# Shaping a nanobody against an HNH endonuclease

The target is an HNH endonuclease, or possibly one domain of it.

Target sequence: MKEDKAGKGAVRWADVIEITAVNLANKARATVASSNGQQVSRTVKNKDLRFAPADDFKKYIEALIKDQEGRCAITGIEMQHFGREDDPQLLCSLDRIDSDGHYEPGNLQIVCRFVNRWKSDTKDDEFRRLVALVRCAGDPG

The site spans helices, strands and loops. It combines hydrophobic side chains (F51, Y60, L64, I97) with polar and charged ones (D67, Q68, E69, R128).

Starting nanobody: QLQLVESGGGLVQAGGSMRLSCAASRNIIAYSMGWHRQAPGKQRELVAKIVHILPLYADSVKGRFTISRDNTKNTVYLQMNSLKVEDTAVYYCAAFDPLTTETYWGQGTQVTVSS

Folding the sequences together gives this model.
Amino acid sequence: MKEDKAGKGAVRWADVIEITAVNLANKARATVASSNGQQVSRTVKNKDLRFAPADDFKKYIEALIKDQEGRCAITGIEMQHFGREDDPQLLCSLDRIDSDGHYEPGNLQIVCRFVNRWKSDTKDDEFRRLVALVRCAGDPG
Amino acid sequence: QLQLVESGGGLVQAGGSMRLSCAASRNIIAYSMGWHRQAPGKQRELVAKIVHILPLYADSVKGRFTISRDNTKNTVYLQMNSLKVEDTAVYYCAAFDPLTTETYWGQGTQVTVSS
């Protein structure tokens, strides 16, 4: 049995997550559709959306957001959601962990929009090393 | 299906350290891995989980416990430092599949912290 507050909080939180997941899924589909050439993503032209049936993709994104407890996968910063944000840089953004790979289970995480821009096509482990350096510089303990 | 086997538990004095390991029977890259614990007479509670590489901790263990994973060895670890008697529990490895929303559990390993 789930431990959430099913009445008030679960309904509202679930709606926010679903809207965000739809938006992220749609953006990913657009990226995949335009990947047959020299597109905004510098990954090779053969990236795929590897979820079937297609509704599983949105549901998977919902599950990621919930499992991350609404926090950016890299920085831990609490993310904001489409239509409710005070800071668009903190909006949820879908990131392929390996930017050369596909949209598939095991290769996806949700991060803040600004983090996704900063990471770009940098390898996940190198990017996390850089984030750690920034944290150490800000906390000289 | 997915099988998880914990090891590393045992008896330790308060203030001591212990490292738990969880070996998975298959590739764990797509799973959110975690540790839960259950003390006698209490409900099972989340201790730590690692969503890909993002660690999340219960407040009671923050700063003392560290979760990590090695996907090449299909293994998850829990480093427990500054142990307290209150940490005494059976510790369970868990694997959450975001695609199916199913959770797989290990059989548990006993950790006993003596004063």

Numbering is sequential along each chain and follows no antibody scheme. All mutations are in the binder's recognition loops, CDR1 to CDR3. None of these binders has been made or assayed; all structures and outcomes are computed.

## Round 1

Q: What do I29S in CDR1 and L54K in CDR2 do?

A: The pair ranks far lower than the start. Binder L54 originally rests against target Q68 and A73, while I29 only grazes target G106. The variant cannot be placed reliably, so blaming the new charge at 54 is only an inference.

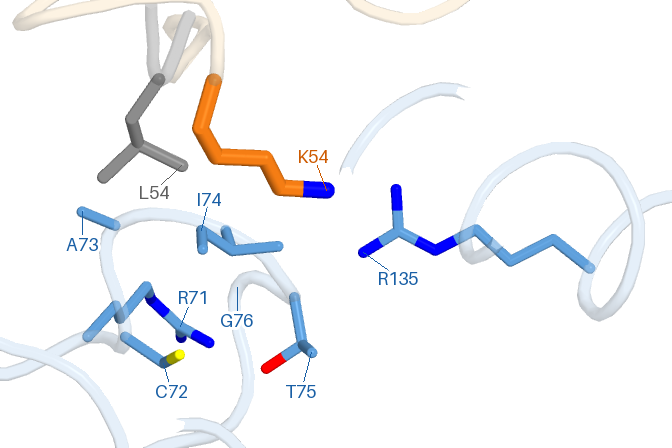
L54K near target R71, C72 and A73, with the old side chain gray, the new one orange and target residues blue. Here and below, any dashes link polar atoms that lie close in one sampled model; the description keeps to bonds found in a majority of the models.

## Round 2

Q: How does A30T in CDR1 fare?

A: It comes out ahead in the prediction and is kept. Alanine touches target P105; threonine meets G106 instead, while binder L99 picks up P105. The larger side chain may fit this target loop more snugly.

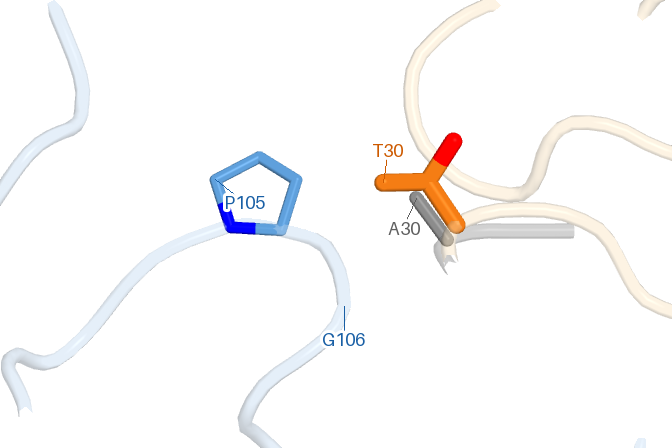
A30T beside target P105 and G106.

## Round 3

Q: What follows from H52L and L56K, both in CDR2?

A: Together they are predicted to be very damaging. Before mutation, H52 lies against target I97, and L56 against target Q68 and E69. No dependable complex emerges afterward, so neither mutation can be singled out.

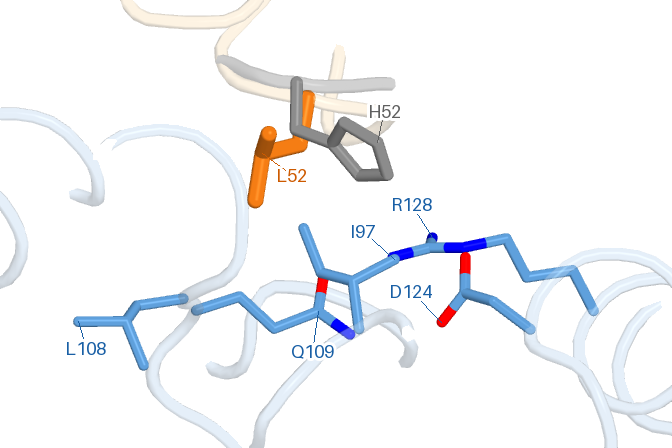
H52L near target I97, L108 and Q109.

## Round 4

Q: What about H52R with L54D in CDR2?

A: This variant ranks far below the best design so far, and its placement is uncertain. Both mutations put charge beside nonpolar target residues, I97 and A73 respectively, where shedding water may be costly.

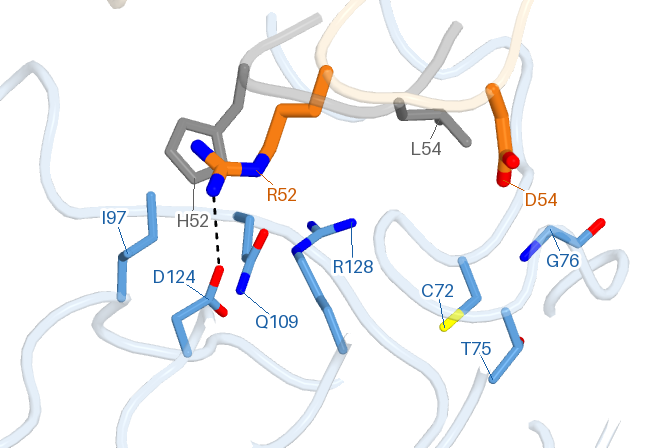
H52R and L54D near target C72, I97 and R128.

## Round 5

Q: How do L56Q in CDR2 and L99I in CDR3 perform?

A: They give a much poorer predicted binder, with no trustworthy binding geometry. Binder L56 normally covers target Q68 and E69, and L99 meets target F51, Y60 and P105. Either patch could be disturbed.

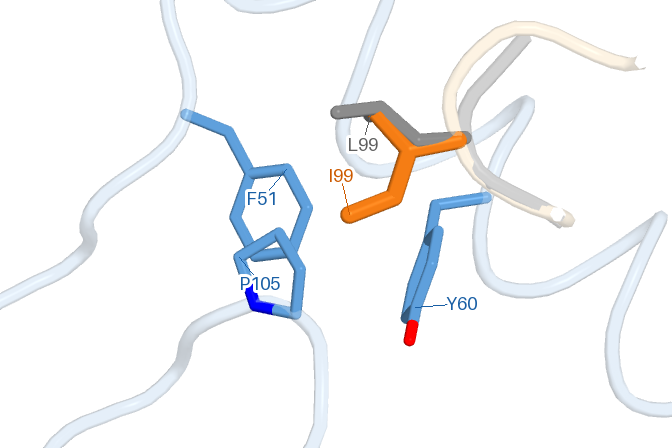
L99I overlaid on the earlier design's pose, with target F51, Y60 and P105.

## Round 6

Q: What happens with I29K in CDR1 and H52I in CDR2?

A: The design ranks higher, and both mutations carry forward. Position 29 still only brushes target G106. Position 52 moves from target I97 to G106, and binder I53 takes up I97. This repacking plausibly helps, though neither mutation is tried alone.

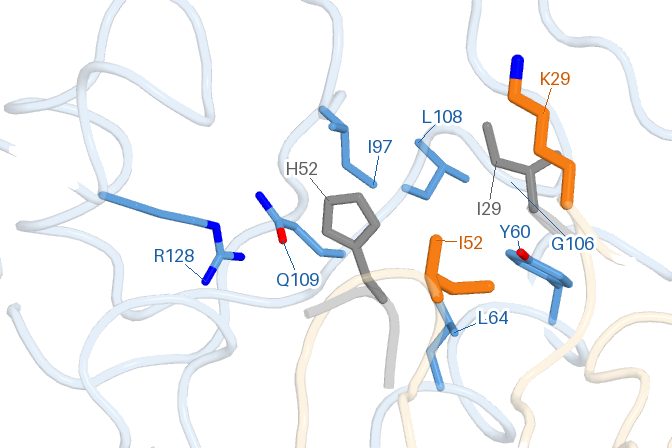
H52I and I29K near target I97, G106 and L108.

## Round 7

Q: What is the effect of V51Y in CDR2?

A: It is computed to be strongly unfavorable. Valine sits against target D67 and Q68. Tyrosine instead touches L64 and hydrogen-bonds to Y60 and the L108 backbone. Binder I52 replaces I53 on target I97, and binder L54 loses target Q68. The bulky ring seems to disrupt more than its hydrogen bonds repay.

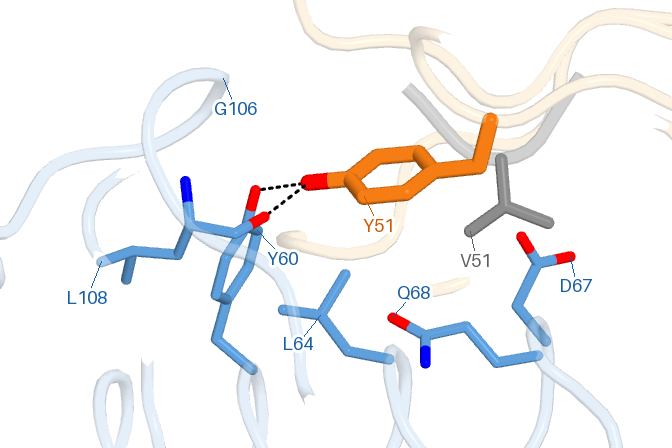
V51Y among target Y60, L64, D67, Q68 and L108.

## Round 8

Q: Where do K49E in CDR2 and T101I in CDR3 leave the design?

A: It falls far behind in the prediction, without a reliable pose. K49 forms salt bridges with target D67 and E69, whereas T101 has no lasting contact. Repulsion between the new glutamate and those acids is the likelier cause.

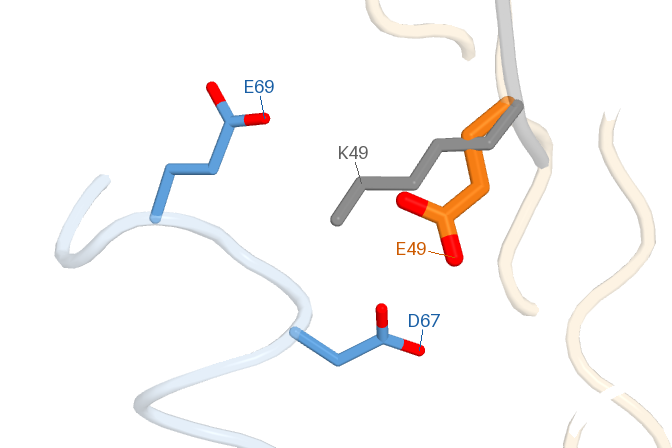
K49E overlaid on the earlier design's pose, with target D67 and E69.

## Round 9

Q: What does S32K in CDR1 do?

A: It ranks much lower. Serine hydrogen-bonds to target D67, while the lysine variant finds no convincing placement. Although its charge complements the aspartate, lysine may be too long for the space.

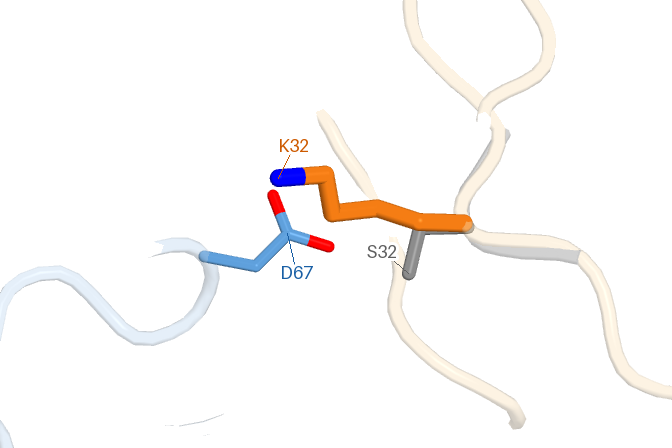
S32K overlaid on the earlier design's pose, with target D67.

## Round 10

Q: How does S32Y fare at the same position?

A: Tyrosine is predicted to be highly damaging, and the complex is uncertain. It retains a hydroxyl but holds it much farther out than the serine that bonds to target D67. Both replacements suggest limited room.

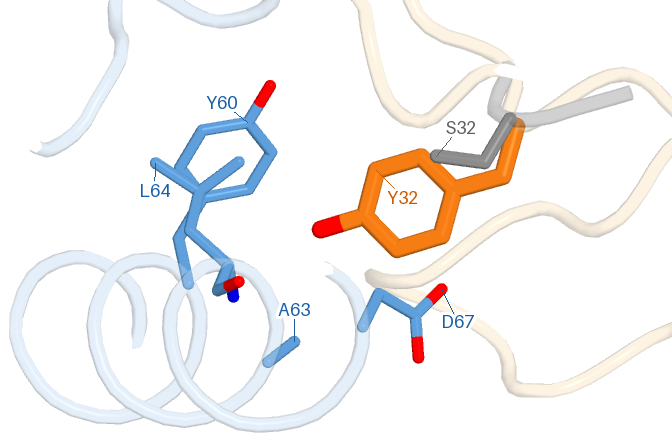
S32Y near target Y60, A63, L64 and D67.

## Round 11

Q: What comes of T30A in CDR1 with L56I in CDR2?

A: The result is a poorer predicted binder. Position 30 keeps target P105 but loses G106, as does binder I52. I56 adds target R71 to Q68 and E69, and binder I53 gains target Q109. Losing threonine may explain the drop, consistent with round 2, but L56I could contribute.

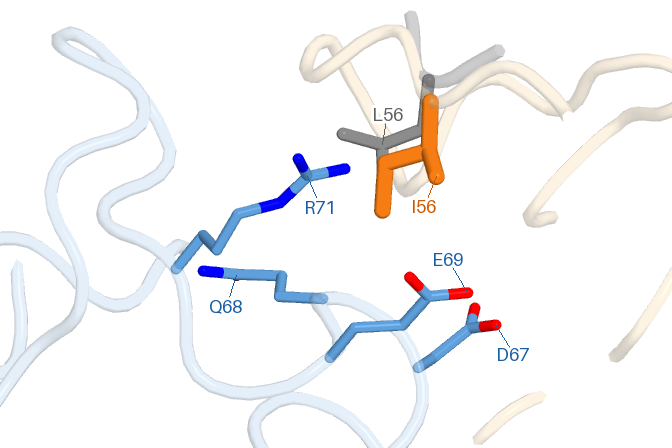
L56I beside target Q68, E69 and R71.

## Round 12

Q: How do I52Y in CDR2 and F96Y in CDR3 compare with the best design so far?

A: They rank lower. Y52 trades target G106 for I97, which binder I53 loses, while position 96 stays against target D67. This reverses the repacking of round 6, though the added hydroxyl at 96 may also matter.

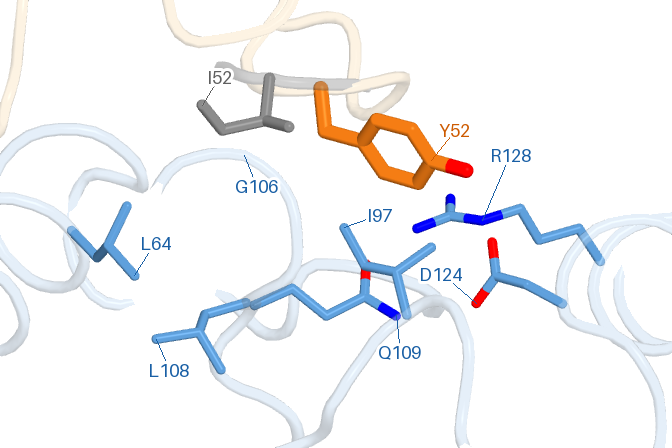
I52Y near target I97, G106 and Q109.

## Round 13

Q: What do L54Q in CDR2 and L99Y in CDR3 change?

A: The pair is predicted to be tolerated, ranking about level, and is not kept. Q54 leaves target Q68, retains A73 and hydrogen-bonds to the C72 backbone. Y99 retains target F51 and Y60 and adds a hydrogen bond to D56. The new bonds may merely offset the cost of burying polar groups.

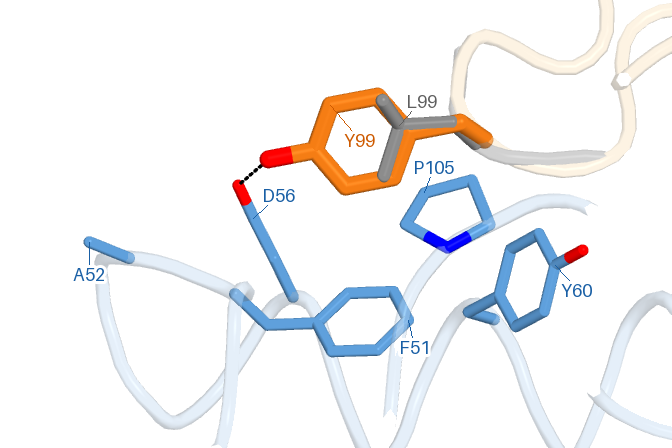
L99Y with target F51, D56 and Y60.

## Round 14

Q: What does L99I in CDR3 do alone?

A: It comes out far behind in the prediction. Leucine touches target F51 and Y60; isoleucine keeps Y60 but exchanges F51 for P105, and binder P98 loses target L64. Branching near the backbone may keep it from F51, which both leucine and tyrosine reach.

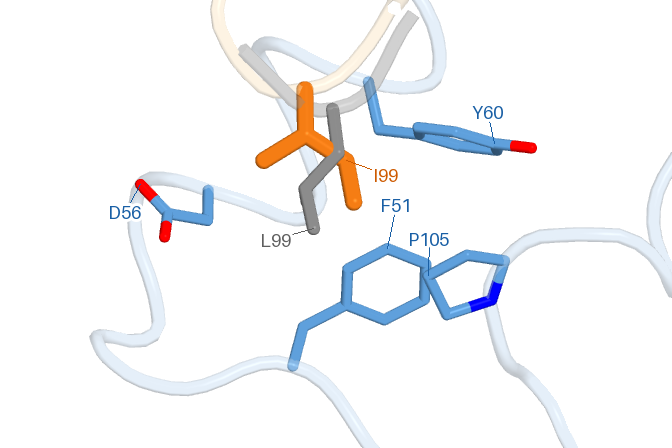
L99I with target F51, Y60 and P105.

## Round 15

Q: How does K49N in CDR2 perform?

A: It is computed to be very unfavorable, with no credible docking arrangement. Short, neutral asparagine cannot reproduce lysine's salt bridges to target D67 and E69, and may miss its hydrogen bond to the D67 backbone. Alongside round 8, this suggests a need for positive charge and reach.

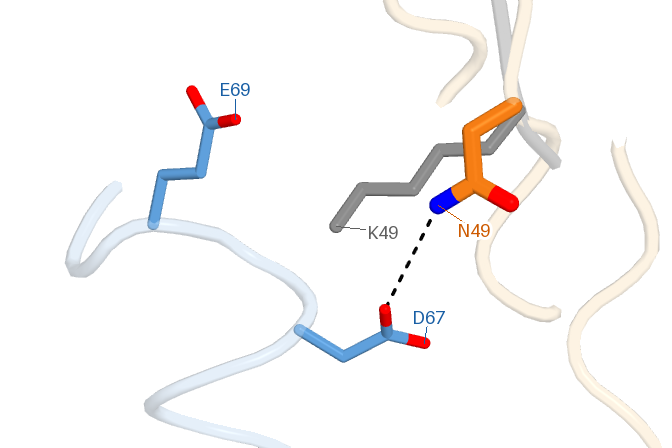
K49N beside target D67 and E69.

## Round 16

Q: What results from K29L in CDR1 and I53F in CDR2?

A: The ranking is essentially unchanged, and neither is retained. Position 29 still skims target G106. F53 keeps target R128 but loses I97. Binder I52 shifts from target G106 to I97 and Q109, and binder L54 gains target R71, so gains and losses may cancel.

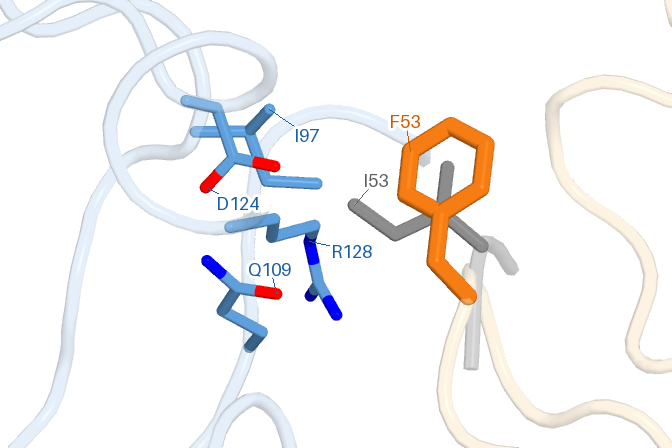
I53F near target I97 and R128.

## Round 17

Q: What about L56S in CDR2 with P98G in CDR3?

A: The variant ranks far lower and cannot be positioned with confidence. L56 lies on target Q68 and E69, and P98 on target Y60 and L64. Shrinking both probably removes packing surface, and glycine may loosen CDR3.

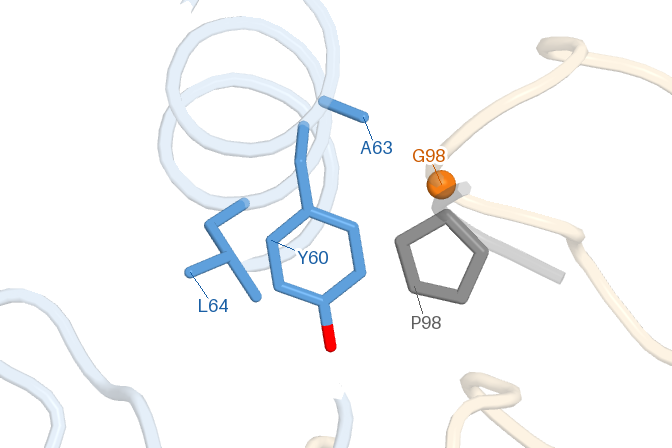
P98G near target Y60, A63 and L64.

## Round 18

Q: How do I53R in CDR2 and P98L in CDR3 fare?

A: They make a better predicted binder, and both are kept. R53 preserves contact with target I97 and R128 and adds salt bridges to D124 and D125, despite R128's like charge. L98 holds target Y60 and L64 and extends to A63 and D67. Either mutation, or both, could supply the gain.

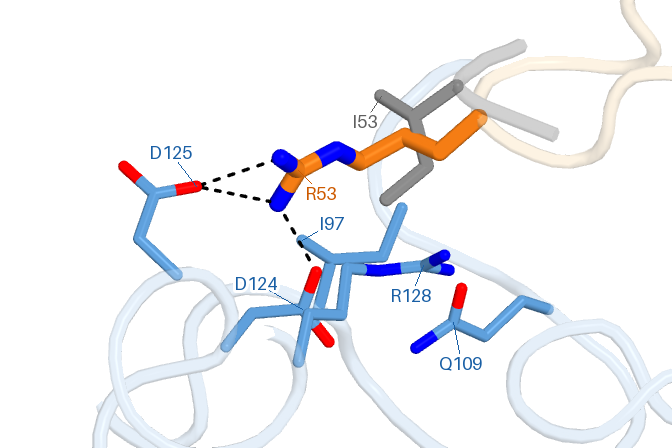
I53R among target I97, D124, D125 and R128.

## What this target wants from a binder

The best design overall carries I29K, A30T, H52I, I53R and P98L. It ranks far higher than the start, with a confidently modelled interface.

Final sequence: QLQLVESGGGLVQAGGSMRLSCAASRNIKTYSMGWHRQAPGKQRELVAKIVIRLPLYADSVKGRFTISRDNTKNTVYLQMNSLKVEDTAVYYCAAFDLLTTETYWGQGTQVTVSS

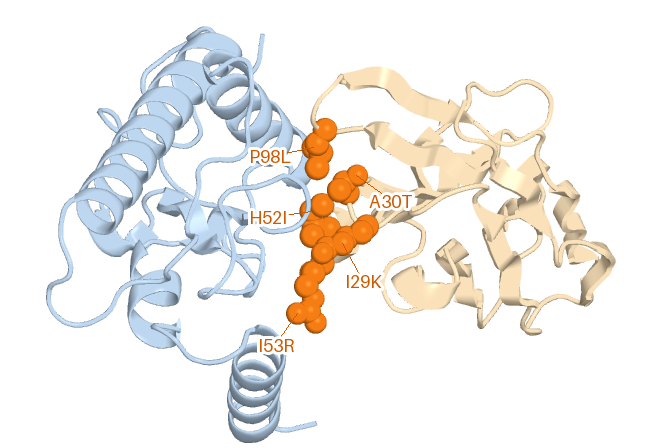
The final complex, with the target pale blue, the binder pale orange and side chains that differ from the start as orange spheres.

The predictions favor a polar anchor on target D67 and E69: a long, positive side chain at binder position 49 and a small hydrogen-bonding one at 32. Around it, compact V51 joins binder L54, L56 and F96 in covering target D67 to E69 and A73.

In CDR3, the favored design uses leucine at 98 against the target's Y60 helix and leucine at 99 to reach target F51. Threonine suits binder position 30 beside target P105, while 29 makes little contact. Isoleucine at 52 and arginine at 53, the latter facing target D124 and D125, also appear suitable, although each arrives with another mutation.

The predictions argue against removing the charge at 49, adding bulk at 32 or 51, and placing isoleucine at 99. Paired mutations also caution, less firmly, against charge at 54 and polar side chains at 56. Extra hydrogen bonds alone do not ensure better predicted binding.